Nanobody edits at a helix-and-loop site on nitrogen utilization protein B

Target, nitrogen utilization protein B from an unclassified Candidatus Pelagibacter: MYEQIRLIIVQKIYEKITSSNKDIKFKKHPYIRYIKKIFYAYFEREIDLEKILKKHLDNTKINFNNIDLLLKIILKASIYELCYVKKTPSKVVIDEYLNVTARFYDTNQKKLVNAILDSVYKSQ
Starting binder, a nanobody of 120 residues: QVQLVESGGGLVQPGGSLRLSCAASGFRPHGLTLSWVRQAPGEGFEWVSSIFIGGAKLDGDSAKGRFTTSRDDAKNTLYLQMSNLQPEDTGVYYCATGTFGLIPDGFDSWGQGTQVTVSS

In silico complex, binder last:
Amino acid sequence: MYEQIRLIIVQKIYEKITSSNKDIKFKKHPYIRYIKKIFYAYFEREIDLEKILKKHLDNTKINFNNIDLLLKIILKASIYELCYVKKTPSKVVIDEYLNVTARFYDTNQKKLVNAILDSVYKSQ
Amino acid sequence: QVQLVESGGGLVQPGGSLRLSCAASGFRPHGLTLSWVRQAPGEGFEWVSSIFIGGAKLDGDSAKGRFTTSRDDAKNTLYLQMSNLQPEDTGVYYCATGTFGLIPDGFDSWGQGTQVTVSS
């Protein structure tokens, strides 16, 4: 039984950020190439992803600095897929990251993720 | 301000068990994400595990299969149950919380740490 790919991606990003000088290892997965692609692209483009996130947070009155680390990761990874990976339908990307969000957070955080990703989608 | 105090460390033989506690105060109603992080002598920090607002957990590779994180919301206390401890698990174990605020690496409040020593 293989874990959901977006859950794996956000978990590995979280591990990389929260551990000093650690090489991140990935388990075998049918979609390992895609998982690694998003993982490395996240760090490569993080400054740009953060600018996009902050732009869309301005419409919501929510302070970027008060957003939990994993929630920031969810938002930035999903923004990457929406803005730079056009092969997957946007509604699928949004739904998948909402499912990941619902695993760790309550309705309020899920509503925030939905609002931000909808705003990003509509700005394209 | 969130205050974090770890306890429960000590000396244990290889294969042994310990239960670490982290008492939190100043906790906001919907909670903060709480994490266990460790530092072996002369090394950087290693993330061990986190428990999130909704109660779900993320475990680092070192914790999987051996360590169990739990939280008692009534007591605002985070626990780390460690089993089958090995000398490589020796280090200072910190409870930490973080928003992506002033600290780029994700954690902005730390306890003082509790020493775990695994020695034959």

The site on the target combined helical residues, among them Gln11, Lys12, Tyr14, Glu15, Thr18, Leu69, Leu70, Lys72, Arg103 and Phe104, with loop residues such as Ser19, Ser20, Lys22, Asp68 and Tyr105. It therefore offered greasy and aromatic surface beside charges of both signs. The starting binder met it mainly through CDR2 and the neighboring framework. Its Phe52, Ala56 and Leu58 lay against the target's Phe104, its Ser50 hydrogen-bonded to Tyr14, and its Glu46 and Asp61 formed salt bridges with Lys22 and Lys12. From CDR1, the binder's Thr33 hydrogen-bonded to the target's Asp68, while CDR3 covered parts of both helices. The structures here are models and the effects on binding are estimates made from them; none of it has been tested in the laboratory.

Each step changed the template, meaning the best design so far, and an edit was carried forward only if it gave a better predicted binder.

The first step's edit was G98E, in CDR3, where the binder's Gly98 lay lightly against the target's Asp68 and Leu69. The variant was a poorer predicted binder, so the template stayed as it was. The model gave no dependable placement for Glu98, so its new contacts are unknown. A long, charged side chain may have been hard to fit where glycine had none.

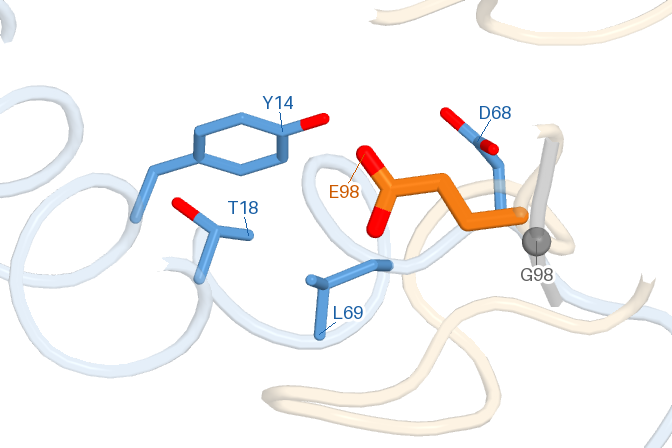
Close-up of G98E, laid onto the template's pose, with the old side chain gray, the new one orange, and the target's Tyr14, Thr18, Asp68 and Leu69 blue. Each close-up shows one of several predicted models, with close polar atoms joined by dashes; the text follows the consensus of the predictions, so the two can differ.

The next edit, I53V, was in CDR2, where the binder's Ile53 rested against the target's Tyr105. It was expected to hurt binding and was dropped. No trustworthy pose came with it, but valine is smaller than isoleucine and probably covered less of the tyrosine.

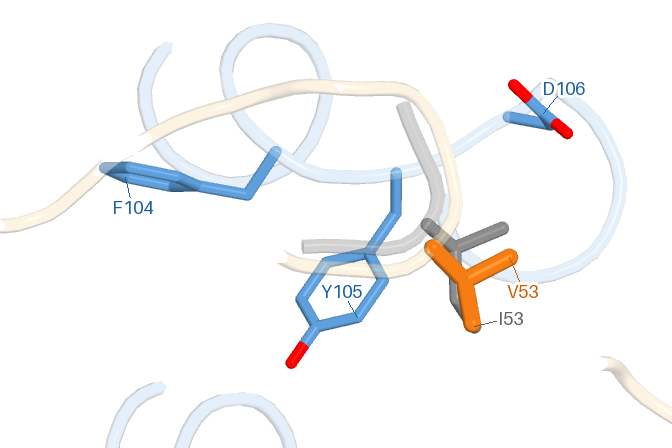
Close-up of I53V, laid onto the template's pose, with the target's Phe104, Tyr105 and Asp106.

Three edits came together in the following step: F52G + A56Q in CDR2 and G101L in CDR3. The combination was a poorer predicted binder, and the template was kept. In the template, the binder's Phe52 lay against the target's Tyr14, Leu70 and Phe104, Ala56 also met Phe104, and Gly101 only brushed Lys72. The variant's own pose was too uncertain to read. Losing the large aromatic side chain at 52 may have contributed, but the step cannot separate the three edits.

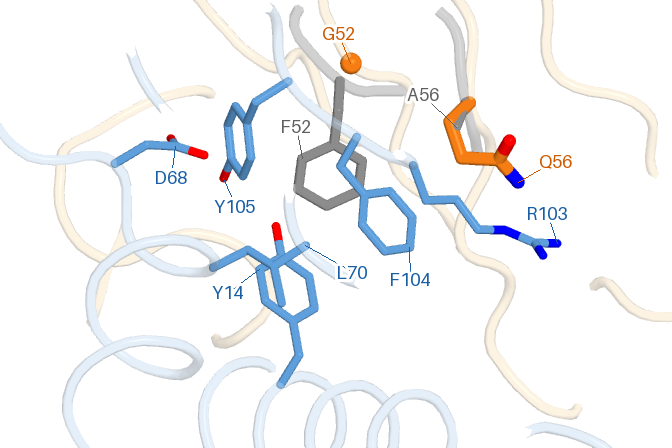
Close-up of F52G and A56Q, laid onto the template's pose, with the target's Tyr14, Asp68, Leu70, Arg103, Phe104 and Tyr105.

T33I changed CDR1 at the residue that hydrogen-bonded to the target's Asp68. The edit was expected to hurt, and threonine stayed. Although the variant's pose was unreliable, an isoleucine side chain cannot hydrogen-bond, so the loss of that polar partner for Asp68 is a likely reason.

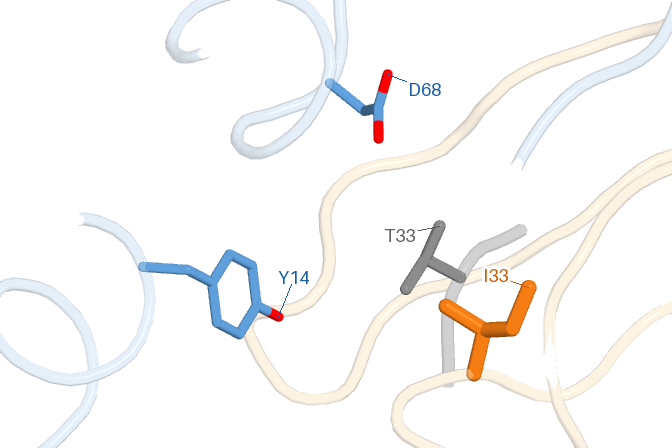
Close-up of T33I, with the target's Tyr14 and Asp68.

L32Y was the neighboring edit in CDR1, at a position with no lasting contact to the target. It gave a better predicted binder and was carried forward, so the template now had Tyr32. The new tyrosine did not touch the target steadily either, and the one recorded change elsewhere was a loss, that of the binder's Leu58 packing against the target's Tyr14. The contacts do not explain the gain.

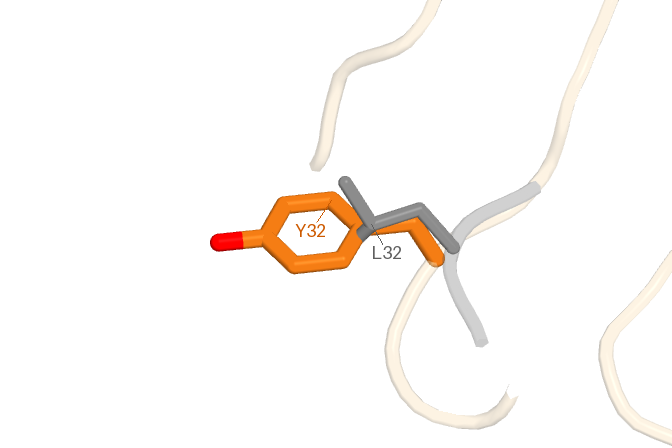
Close-up of L32Y, where no target residue is close enough to be drawn.

L58V shortened a CDR2 side chain that lay against the target's Gln11 and Phe104. The result was a far poorer predicted binder, and Leu58 was retained. The variant had no reliable pose, but valine's smaller side chain probably filled this greasy contact less well.

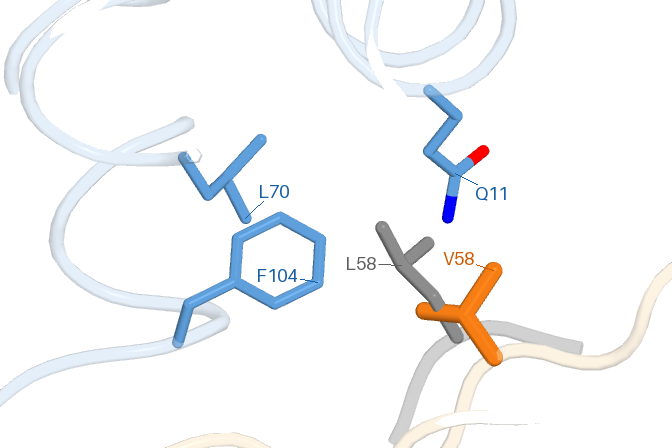
Close-up of L58V, with the target's Gln11, Leu70 and Phe104.

T99E was in CDR3, where the template's Thr99 lightly touched the target's Asn65, Asn66, Ile67 and Asp68. The edit was expected to hurt and was not kept. The pose was again uncertain. Glutamate brings a negative charge close to Asp68, also negative, and repulsion between them may have counted against it.

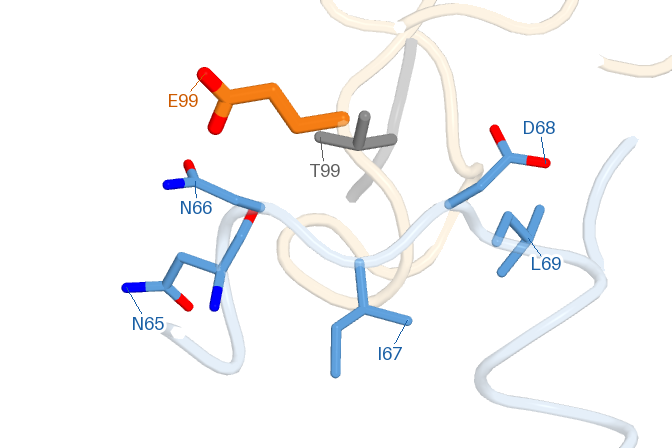
Close-up of T99E, laid onto the template's pose, with the target's Asn65, Asn66, Ile67, Asp68 and Leu69.

G54T put a side chain on a CDR2 glycine whose backbone hydrogen-bonded to the backbone of the target's Phe104. This was a far better predicted binder, and Thr54 joined the template. The backbone bond survived, while the threonine side chain hydrogen-bonded to the backbone of the target's Arg103 and packed against Arg103, Phe104 and Tyr105. Elsewhere, the binder's Phe45, Ile53 and Asp61 gained backbone hydrogen bonds to the target's Ser20, Phe104 and Glu15. A small side chain that is both polar and partly greasy seems to suit this spot.

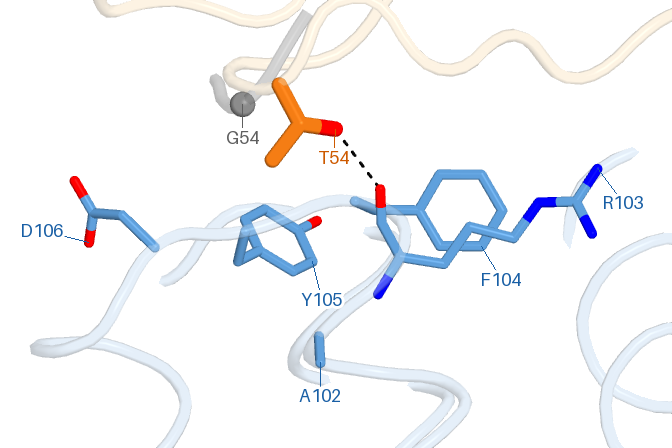
Close-up of G54T, with the target's Ala102, Arg103, Phe104, Tyr105 and Asp106.

G98E then came up again, now on a template with Tyr32 and Thr54. It was a far poorer predicted binder, and Gly98 remained. This time the pose was readable. Glu98 hydrogen-bonded to the target's Tyr14 and to the backbone of Leu69, and packed on Leu69, but it also sat near the like-charged Asp68. Leu58 regained Tyr14, and the binder's Phe100 and Gly101 picked up contacts with Asn66 and Asn65. Meanwhile, Phe52 lost its packing on Tyr105 and Asp61 its bond to Glu15. The gains did not pay off in the prediction, perhaps because so long a side chain disturbed its surroundings.

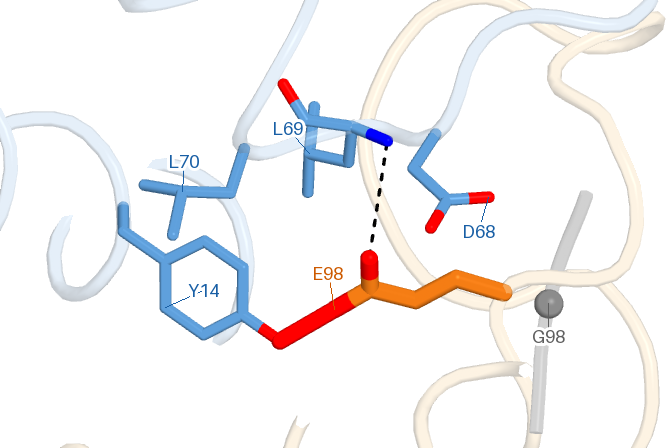
Close-up of G98E on the later template, with the target's Tyr14, Asp68, Leu69 and Leu70.

The next step combined G98E + G101S + G106P, all in CDR3. Together they made a far poorer predicted binder, and none was kept. Glu98 again reached Tyr14 and the backbone of Leu69 while sitting near Asp68. Ser101 only grazed the target, much as Gly101 had, and Pro106 packed against the target's Ile17 and Thr18. In CDR2, Phe52 lost its hold on Tyr105, and both Ile53 and Thr54 lost backbone bonds to Phe104. Since G98E had fared just as badly alone, it is a likely contributor, but the other two edits remain unjudged.

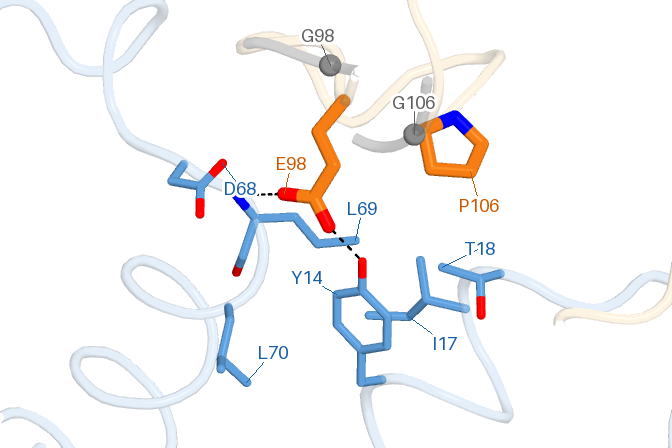
Close-up of G98E and G106P, with the target's Tyr14, Ile17, Thr18, Asp68, Leu69 and Leu70.

K57T + F100R + G106P followed, one edit in CDR2 and two in CDR3. The trio was a better predicted binder and became part of the template. Thr57 brushed the target's Phe104 as lysine had, Arg100 moved from the edge of Asn66 to that of Lys72, and Pro106 packed on Thr18, which Gly106 had not reached. Leu58 also regained Tyr14, and the binder's Asp105 no longer sat near the target's like-charged Glu46 and Glu50. Relief of that repulsion may have helped, but no single edit can be credited.

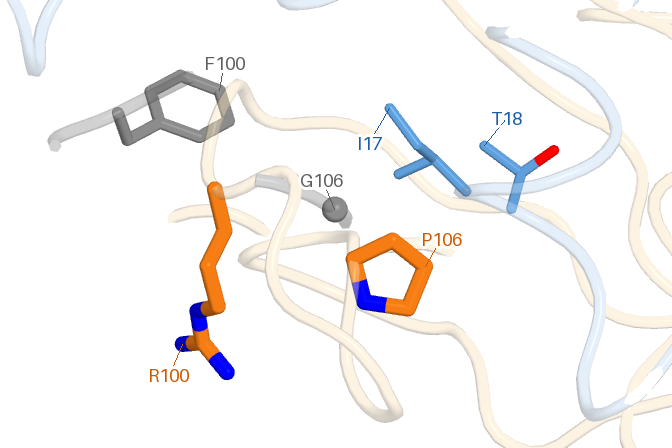
Close-up of F100R and G106P, with the old binder laid onto the new pose and the target's Ile17 and Thr18.

A56D + I103K + P106T changed CDR2 once and CDR3 twice. The set was a poorer predicted binder and was set aside. Asp56 kept Ala56's packing on the target's Arg103 and Phe104 and added a salt bridge to Arg103. However, Lys103 lost a light touch on Ile17, Thr106 lost proline's packing on Thr18, and Ile53 came away from Tyr105. The new salt bridge apparently did not make up for the rest, though the edits cannot be separated.

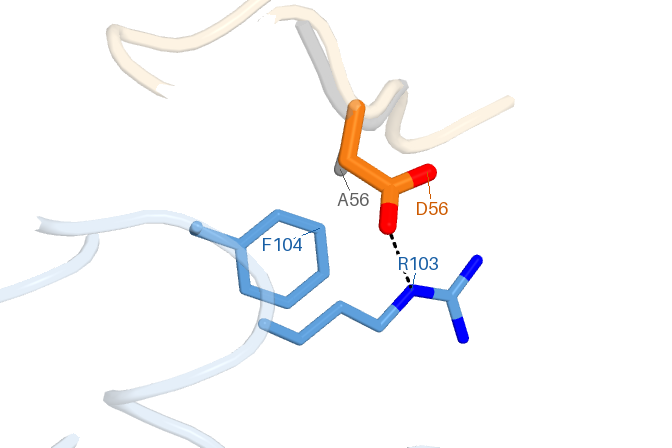
Close-up of A56D, with the target's Arg103 and Phe104.

T99N returned to the CDR3 position beside the target's Ile67, Asp68 and Leu69. Predicted binding was about the same, so the template kept Thr99. Asn99 packed on Asp68 where threonine had made only slight contact. Asparagine is polar but uncharged, which may be why it was tolerated here.

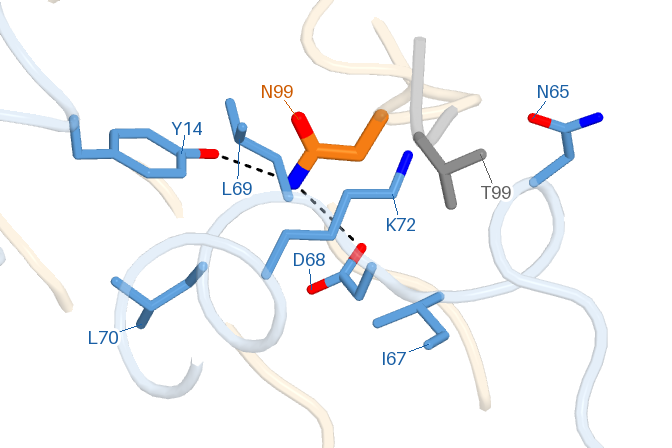
Close-up of T99N, with the target's Tyr14, Asn65, Ile67, Asp68, Leu69, Leu70 and Lys72.

F52I replaced the CDR2 aromatic that lay against the target's Tyr14, Leu70, Phe104 and Tyr105. It was a far poorer predicted binder, and Phe52 stayed. Ile52 held on to Leu70 and Tyr105 but lost Tyr14 and Phe104. Nearby, Ile53 lost Tyr105, and Thr54 lost its side-chain bond to the backbone of Arg103 and its packing on Phe104. Isoleucine is smaller and not aromatic, so it probably could not cover the same surface.

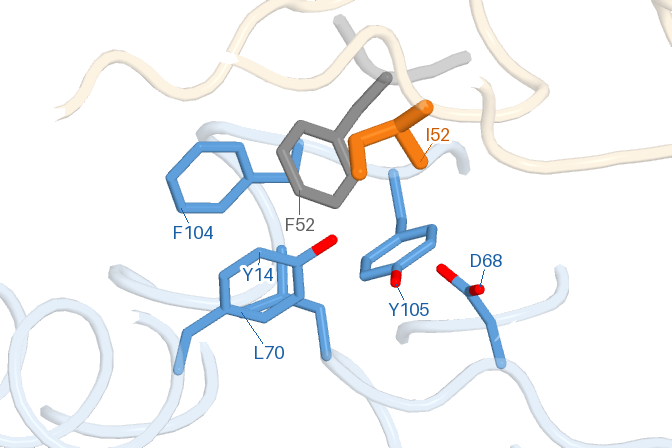
Close-up of F52I, with the target's Tyr14, Asp68, Leu70, Phe104 and Tyr105.

G98D gave the CDR3 glycine an acidic side chain shorter than glutamate. It was predicted to bind about as well as the template, which was left unchanged. Asp98 packed on the target's Asp68 and Leu69 and hydrogen-bonded to the backbone of Leu69, but it also placed like charges side by side. Those effects may roughly have cancelled.

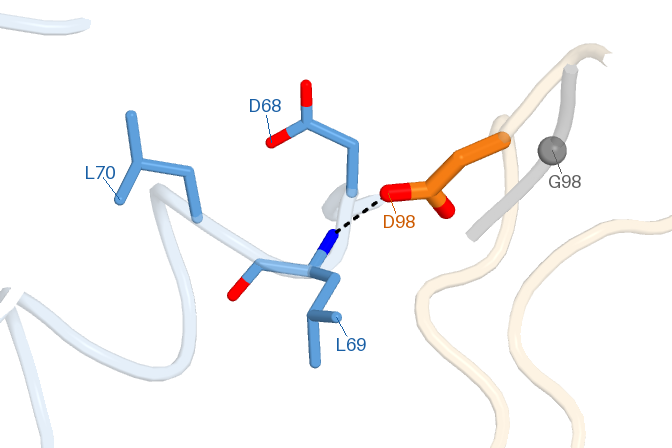
Close-up of G98D, with the target's Asp68, Leu69 and Leu70.

The best design overall was therefore the starting binder with L32Y + G54T + K57T + F100R + G106P, a far better predicted binder than the start.

Final binder: QVQLVESGGGLVQPGGSLRLSCAASGFRPHGYTLSWVRQAPGEGFEWVSSIFITGATLDGDSAKGRFTTSRDDAKNTLYLQMSNLQPEDTGVYYCATGTRGLIPDPFDSWGQGTQVTVSS

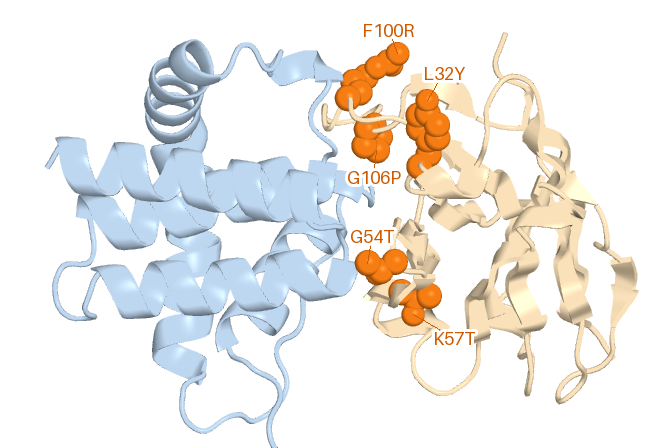
The whole final complex, with the target pale blue, the binder pale orange, and the side chains that differ from the start shown as orange spheres.

What the predictions favor at this site is a well-filled CDR2. Position 52 needs a large aromatic to cover the target's Tyr14, Leu70, Phe104 and Tyr105, and position 58 needs leucine rather than the smaller valine. Isoleucine is favored over valine at 53, beside Tyr105. At 54, threonine is strongly favored over glycine, with its side chain reaching the backbone of Arg103 and the faces of Phe104 and Tyr105. In CDR1, position 33 should keep a side chain that can hydrogen-bond to Asp68, while tyrosine at 32 is favored for reasons the contacts do not show.

Around Asp68, CDR3 calls for restraint. Glutamate is best avoided at 98 and 99, whereas aspartate at 98 and asparagine at 99 made little difference. Proline at 106 packs on Thr18 and belongs to the best design, but its own share of the gain is unproven, as are those of Thr57 and Arg100. The acids at 46 and 61, facing Lys22 and Lys12, Ser50 with its bond to Tyr14, and Trp47, packed around Tyr14 and Thr18, were never edited; their contacts make them sensible to keep, but their importance is untested even in the models.